# Shaping a nanobody to a helical bacteriophage surface

The nanobody in this study covered a helical surface of a bacteriophage protein, where nonpolar side chains lay among polar and charged ones. All structures and all shifts in binding described here came from computation, not from measurement.

Target sequence: MITQTQVDEMKRRLKIFHTFEDDHIKSLVEQSYEDIKYRCQDFVVGANVRGTELVYERTRYAYNDALEYFYENFLPQITSFALENMKEVDYEERL

Starting nanobody: QVQLQESGGGLVQAGGSLRLSCAASGNLSSILVMGWYRQAPGKEREFVAAILNDGTTIYADSVKGRFTISRDNAKNTVYLQMNSLKPEDTAVYYCASILDRYWGQGTQVTVSS

The predicted pose of the binder on its target:
Amino acid sequence: MITQTQVDEMKRRLKIFHTFEDDHIKSLVEQSYEDIKYRCQDFVVGANVRGTELVYERTRYAYNDALEYFYENFLPQITSFALENMKEVDYEERL
Amino acid sequence: QVQLQESGGGLVQAGGSLRLSCAASGNLSSILVMGWYRQAPGKEREFVAAILNDGTTIYADSVKGRFTISRDNAKNTVYLQMNSLKPEDTAVYYCASILDRYWGQGTQVTVSS
Repeated sequence: MITQTQVDEMKRRLKIFHTFEDDHIKSLVEQSYEDIKYRCQDFVVGANVRGTELVYERTRYAYNDALEYFYENFLPQITSFALENMKEVDYEERL
Repeated sequence: QVQLQESGGGLVQAGGSLRLSCAASGNLSSILVMGWYRQAPGKEREFVAAILNDGTTIYADSVKGRFTISRDNAKNTVYLQMNSLKPEDTAVYYCASILDRYWGQGTQVTVSS
């Protein structure tokens, strides 16, 4: 669950000092969490340091209209996290 | 979606070699990281090897020095060269698009002692 604490941290990273974009930023953080969770399996945002940093970095790239570069620039980190965090594959998910 | 087709499995004597192939087709943007998992009877599926699109490779400790993963980007094909095979390498080997959590149907590798 993405809280205002995480939105505020994302705003700090983006150097945003107003509240006009809070809903938009929250949506981007949520989208980033869902994407990293899909690729790397679930984790606790705010507690898992590696997963949380990937969520914030993806959000920063998305906010700056640069999302296509996130996966190229962070591929080793995403892959390492996926392999470390990923549970065994369920065959039923292939359907 | 990505379609993955494994081949190259079979029966081989301990100490022998096999080369597995995985042909990928479909949405090529989802093949940034390709790899192999294996599952022996009665055991959990385990990671074997991965290759990133820049050529970086990752191996499970149990196969380092014996297995080599490679890819031919022109053919969208990933290979697993398995040397010095042991009976404990016996498993169904699955090609995977790791970051999309998608797997092929698997190919059986049986290493007889």

Residues are numbered sequentially along each chain, without an antibody numbering scheme. In the starting model, all three binding loops met the target. L32 and V33 of CDR1 and L52 of CDR2 gathered around target L75, while I58 of CDR2, I98 of CDR3 and framework F47 converged on target L83. Further along CDR3, L99 and D100 engaged the region of target Y38 and R39. Each step changed the baseline, meaning the best binder found up to that point.

## Step 1: V33->L + D54->S

In this binder, V33->L + D54->S boosted predicted binding. In CDR1, V33 had touched target L75 and T79, whereas L33 touched only T79. Position 54 in CDR2 made no lasting contact in either form.

The binder also shifted. Its L32 reached target Y71, its framework Y37 met target M86, and its N53 formed a hydrogen bond to target E72, although its L52 lost touch with target P76 and T79. The new seating may explain the gain, but neither change could be credited alone. Both entered the baseline.

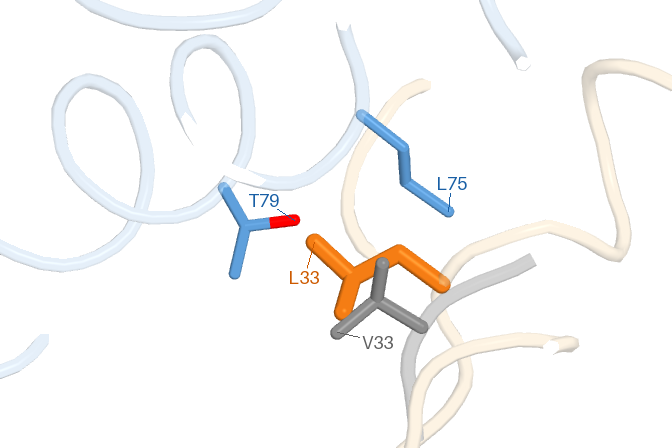
V33->L beside target L75 and T79, with the old side chain gray, the new one orange and target residues blue. Each close-up shows one of several predicted models, with close polar atoms joined by dashes; only those that persist from model to model count as bonds in the text.

## Step 2: N53->M

With N53->M, the binder was expected to bind far less tightly. The amide of N53 in CDR2 had formed a hydrogen bond with target E72, and methionine offers no equivalent donor to a carboxylate. That loss probably mattered, although the variant could not be placed reliably on the target. N53 stayed.

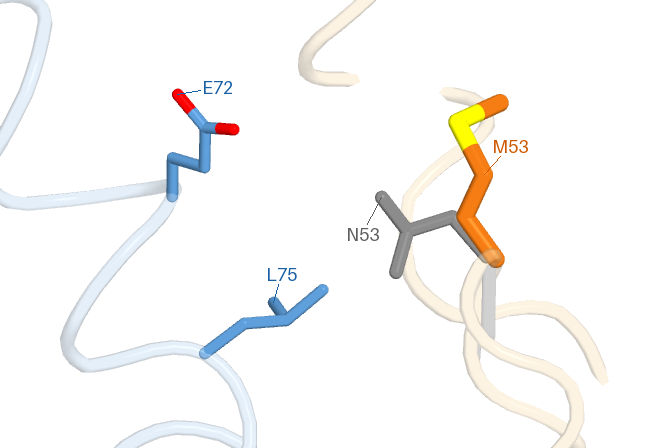
N53->M near target E72 and L75.

## Step 3: D100->T + R101->K

Predicted affinity following D100->T + R101->K turned out much lower. In CDR3, D100 had made a salt bridge with target R39 and a backbone hydrogen bond to target Y38, against which binder R101 also rested. Threonine removes the negative charge, and lysine lacks arginine's flat guanidinium group. With no dependable model of the complex, either change could have been responsible, and both were discarded.

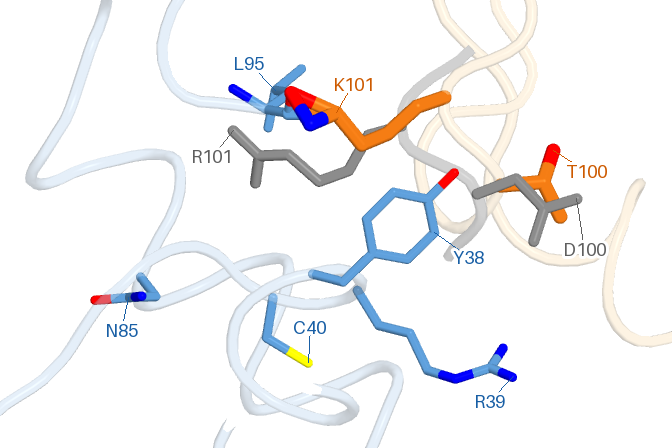
D100->T + R101->K with nearby target residues, including Y38, R39 and C40.

## Step 4: L52->E

Consider L52->E, which improved computed binding. Leucine at this CDR2 position had contacted only target L75. Glutamate preserved that contact and, as the binder shifted, added packing and a hydrogen bond with target T79. Its methylene groups can lie against a leucine while its carboxylate accepts a bond from a threonine hydroxyl, a combination that plausibly suited this mixed patch. E52 joined the baseline.

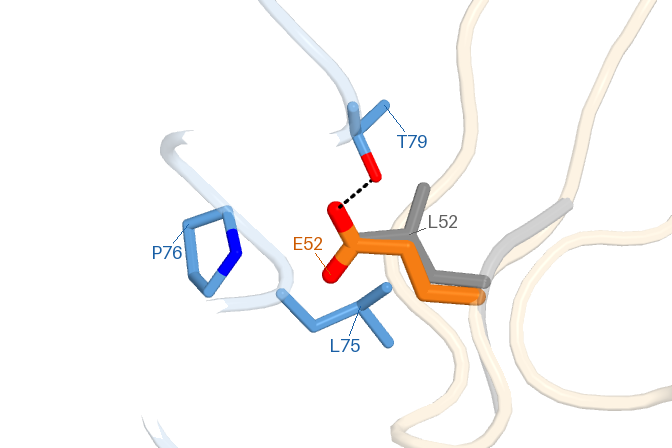
L52->E beside target L75, P76 and T79.

## Step 5: E52->L + N53->S

When we introduced E52->L + N53->S, the prediction was for much looser binding. These CDR2 residues had formed hydrogen bonds to target T79 and E72, respectively. A leucine side chain cannot make the first bond, and serine may have been too short for the second. No trustworthy structure emerged to test either idea, and the baseline stood.

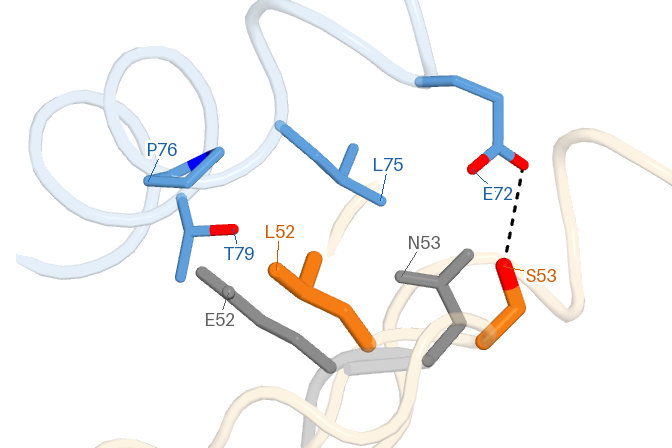
E52->L + N53->S with target E72, L75, P76 and T79.

## Step 6: E52->Y

Compared with the baseline, E52->Y was predicted to bind far worse. Tyrosine can form hydrogen bonds, but its rigid, bulky ring may not have fitted where glutamate lay against target L75 and T79. The variant's position on the target was uncertain, and E52 was retained.

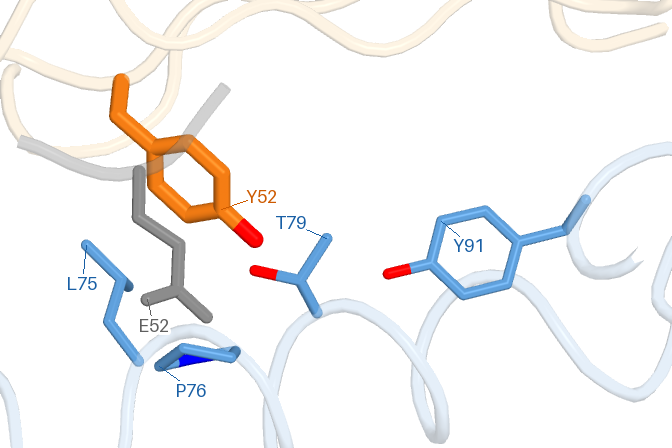
E52->Y with target L75, P76, T79 and Y91.

## Step 7: I58->L + I98->W

In this binder, I58->L + I98->W sharply reduced modelled binding. Both isoleucines, in CDR2 and CDR3, had leaned on target L83. Tryptophan might have crowded this shared site, and leucine's different branching might have spoiled the fit. The pair gave no reliable complex, their effects could not be separated, and neither was kept.

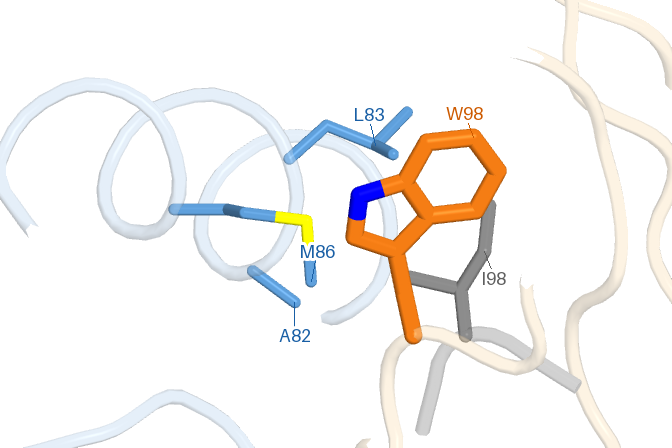
I98->W near target A82, L83 and M86.

## Step 8: L33->Q

With L33->Q, the binder was expected to hold the target much more weakly. Valine and leucine had each provided a nonpolar contact with target T79. Glutamine may have brought an amide into that space without a partner to repay its loss of water, but its contacts could not be established. L33 remained.

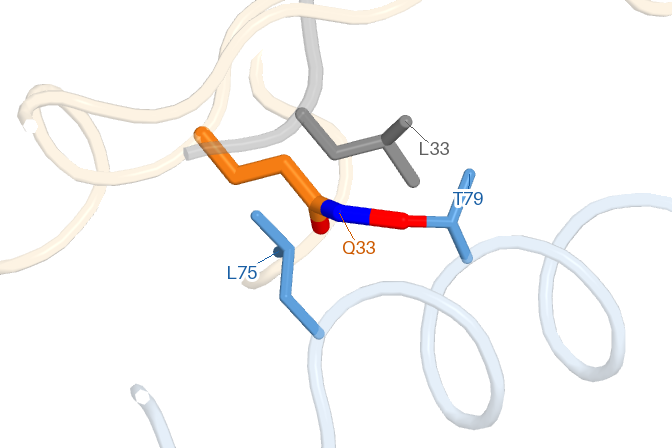
L33->Q beside target L75 and T79.

## Step 9: L32->D

Computed affinity following L32->D fell steeply. L32 in CDR1 had nestled against target Y71 and L75. Aspartate is shorter and charged, so it was presumably a poor partner for an aromatic ring and an aliphatic side chain. No convincing arrangement of the complex was found, and the change was dropped.

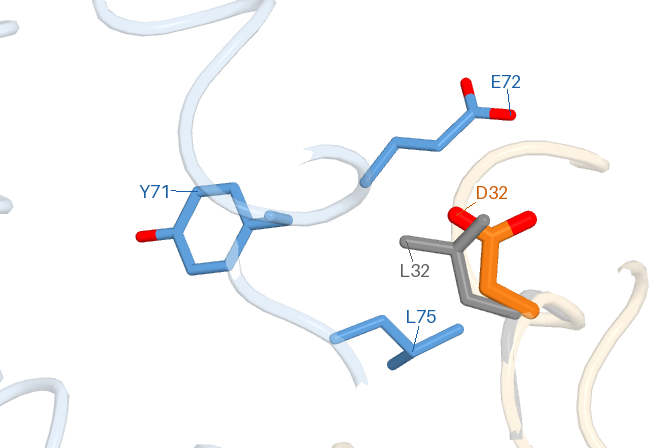
L32->D overlaid on the baseline pose, with target Y71, E72 and L75.

## Step 10: R101->I

Next came R101->I, which greatly worsened predicted binding. R101 had lain against target Y38. Arginine's long, positively charged side chain suits an aromatic neighbour, and the short, branched isoleucine probably could not replace it. The variant's binding geometry remained unresolved, and the baseline kept R101.

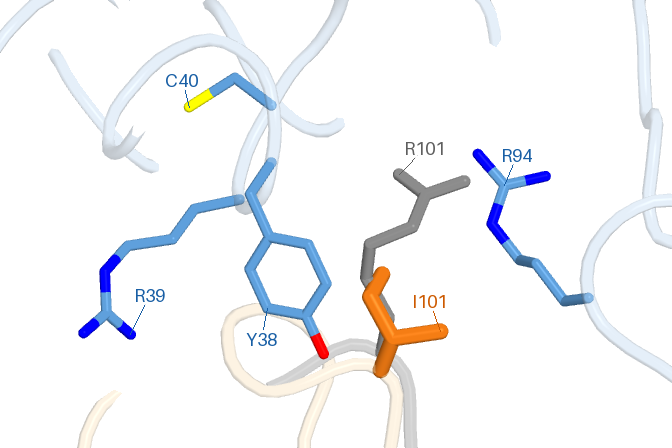
R101->I overlaid on the baseline pose, with target Y38, R39, C40 and R94.

## Step 11: L99->G

When we introduced L99->G, modelled binding became far looser. L99 in CDR3 had made contact with target R39 and I78. Glycine removes the side chain and frees the backbone, so lost packing and a floppier loop were both plausible causes. The variant had no well-defined placement and was set aside.

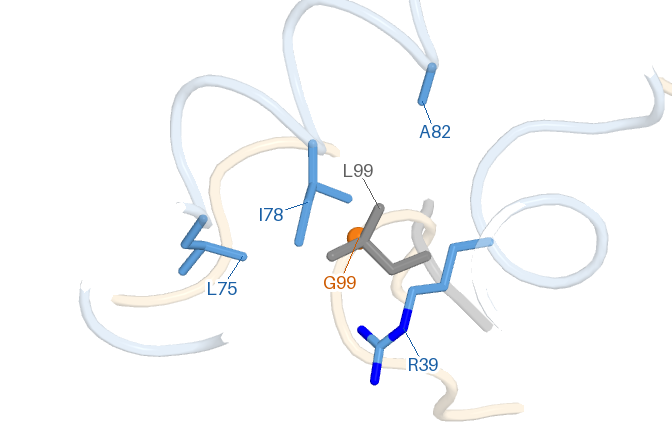
L99->G with target R39, L75, I78 and A82.

## Step 12: D100->V

Against the baseline, D100->V gave much poorer predicted binding. Valine could not reproduce the salt bridge from D100 to target R39. Like threonine in step 3, it is uncharged and branches close to the backbone, so charge or loop shape may have been at fault. No dependable structure distinguished the two, and D100 stayed.

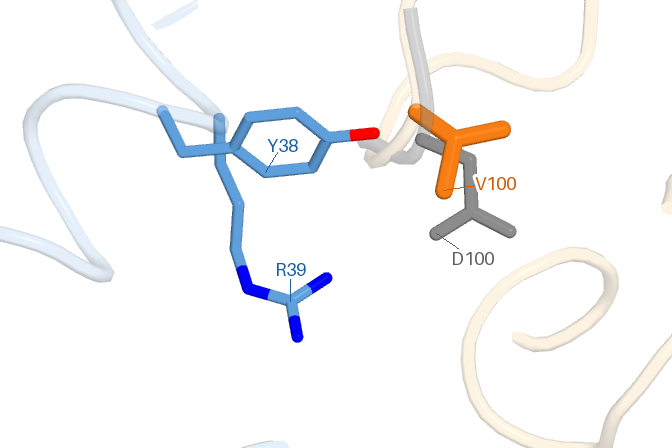
D100->V beside target Y38 and R39.

## Step 13: E52->R

In this binder, E52->R severely weakened computed binding. Glutamate had touched target L75 while bonding to target T79. Arginine is longer, opposite in charge, and a hydrogen bond donor rather than an acceptor. Any of these differences could have upset the fit, though the variant's contacts were uncertain. The baseline was unchanged.

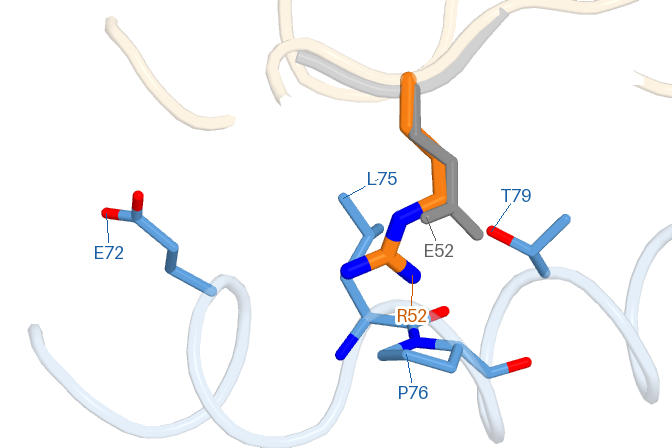
E52->R overlaid on the baseline pose, with target E72, L75, P76 and T79.

## Step 14: S29->V

With S29->V, the binder was expected to bind more tightly. S29 in CDR1 had made no persistent contact, whereas valine settled against target Y71. Its methyl groups probably extended the nonpolar patch that binder L32 already formed there. V29 was carried forward.

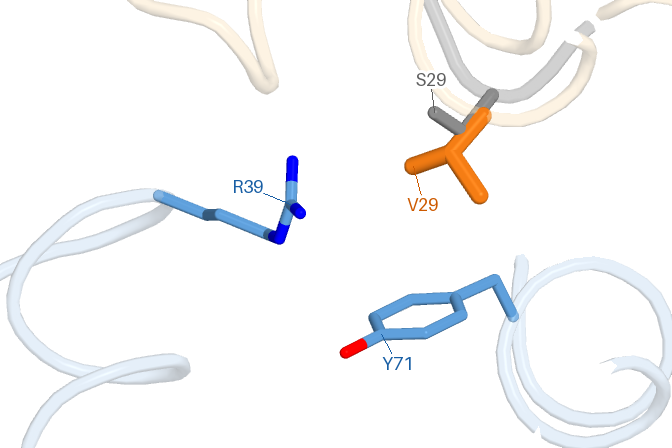
S29->V with target R39 and Y71.

## Step 15: L28->R + A50->G

Predicted affinity following L28->R + A50->G turned out far lower. L28 in CDR1 had only grazed target E72, and arginine formed a salt bridge with it. In CDR2, glycine gave up the marginal contact between A50 and target L83.

Elsewhere, binder R101 gained a contact with target Q41, but binder N53 lost its hydrogen bond to target E72, and binder L99 lost both its backbone hydrogen bond and its packing with target R39. Arginine may have competed with N53, or glycine may have loosened the loop. The new salt bridge apparently did not offset the losses, and both changes were rejected.

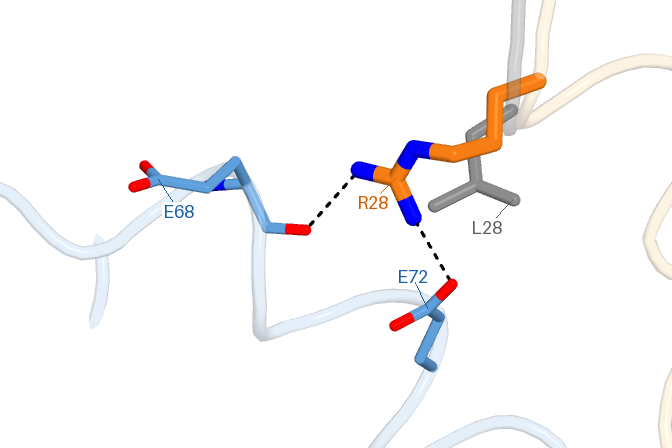
L28->R near target E68 and E72.

## Step 16: E52->L

Consider E52->L, which worsened predicted binding. Leucine maintained the contact with target L75 but lost the hydrogen bond to target T79, supporting the interpretation of step 4. The penalty was milder than in step 5, suggesting that N53->S had added to that loss, although the baselines differed at position 29. E52 was kept.

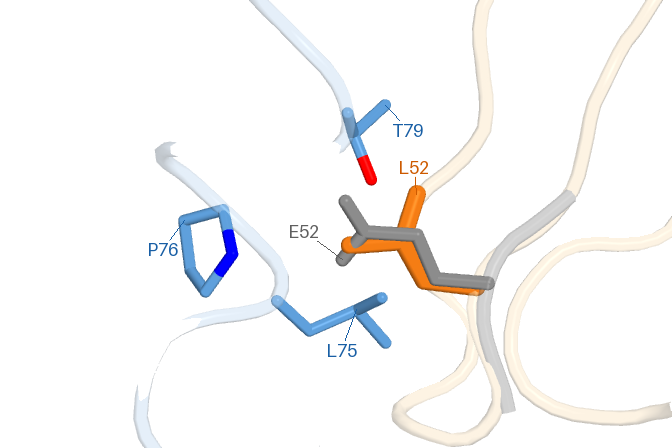
E52->L beside target L75, P76 and T79.

## The resulting design

The best design was the baseline from step 14, carrying S29->V + V33->L + L52->E + D54->S. It was predicted to bind far better than the starting nanobody, and its interface was modelled with confidence.

Final sequence: QVQLQESGGGLVQAGGSLRLSCAASGNLVSILLMGWYRQAPGKEREFVAAIENSGTTIYADSVKGRFTISRDNAKNTVYLQMNSLKPEDTAVYYCASILDRYWGQGTQVTVSS

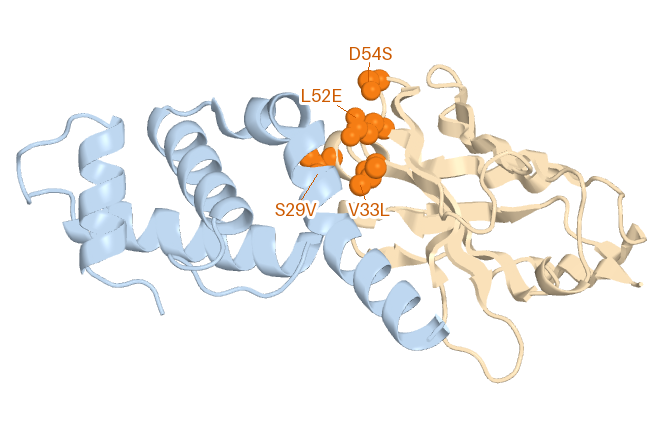
The whole final complex, with the target pale blue, the binder pale orange and side chains that differ from the start as orange spheres.

## What this target wants from a binder

The predictions favored nonpolar side chains in CDR1, with V29 and L32 against target Y71, L32 also against target L75, and L33 against target T79. A second nonpolar group, binder F47, I58 and I98, covered target L83, while binder Y37 and F47 met target M86. The two framework positions were never varied.

In CDR2, the preferred residues were E52 and N53, which formed hydrogen bonds to target T79 and E72. In CDR3, the predictions favored keeping L99 against target R39 and I78, the acidic D100 paired with target R39, and R101 resting on target Y38 and bonding to its backbone.

The computed outcomes argued against polar replacements at binder positions 32 and 33, tyrosine, arginine or leucine at 52, and methionine at 53. They also disfavored removing the side chain at 99 or the charge at 100 or 101. Added bulk at 98 and arginine at 28 warranted caution, although each was tested only alongside another change.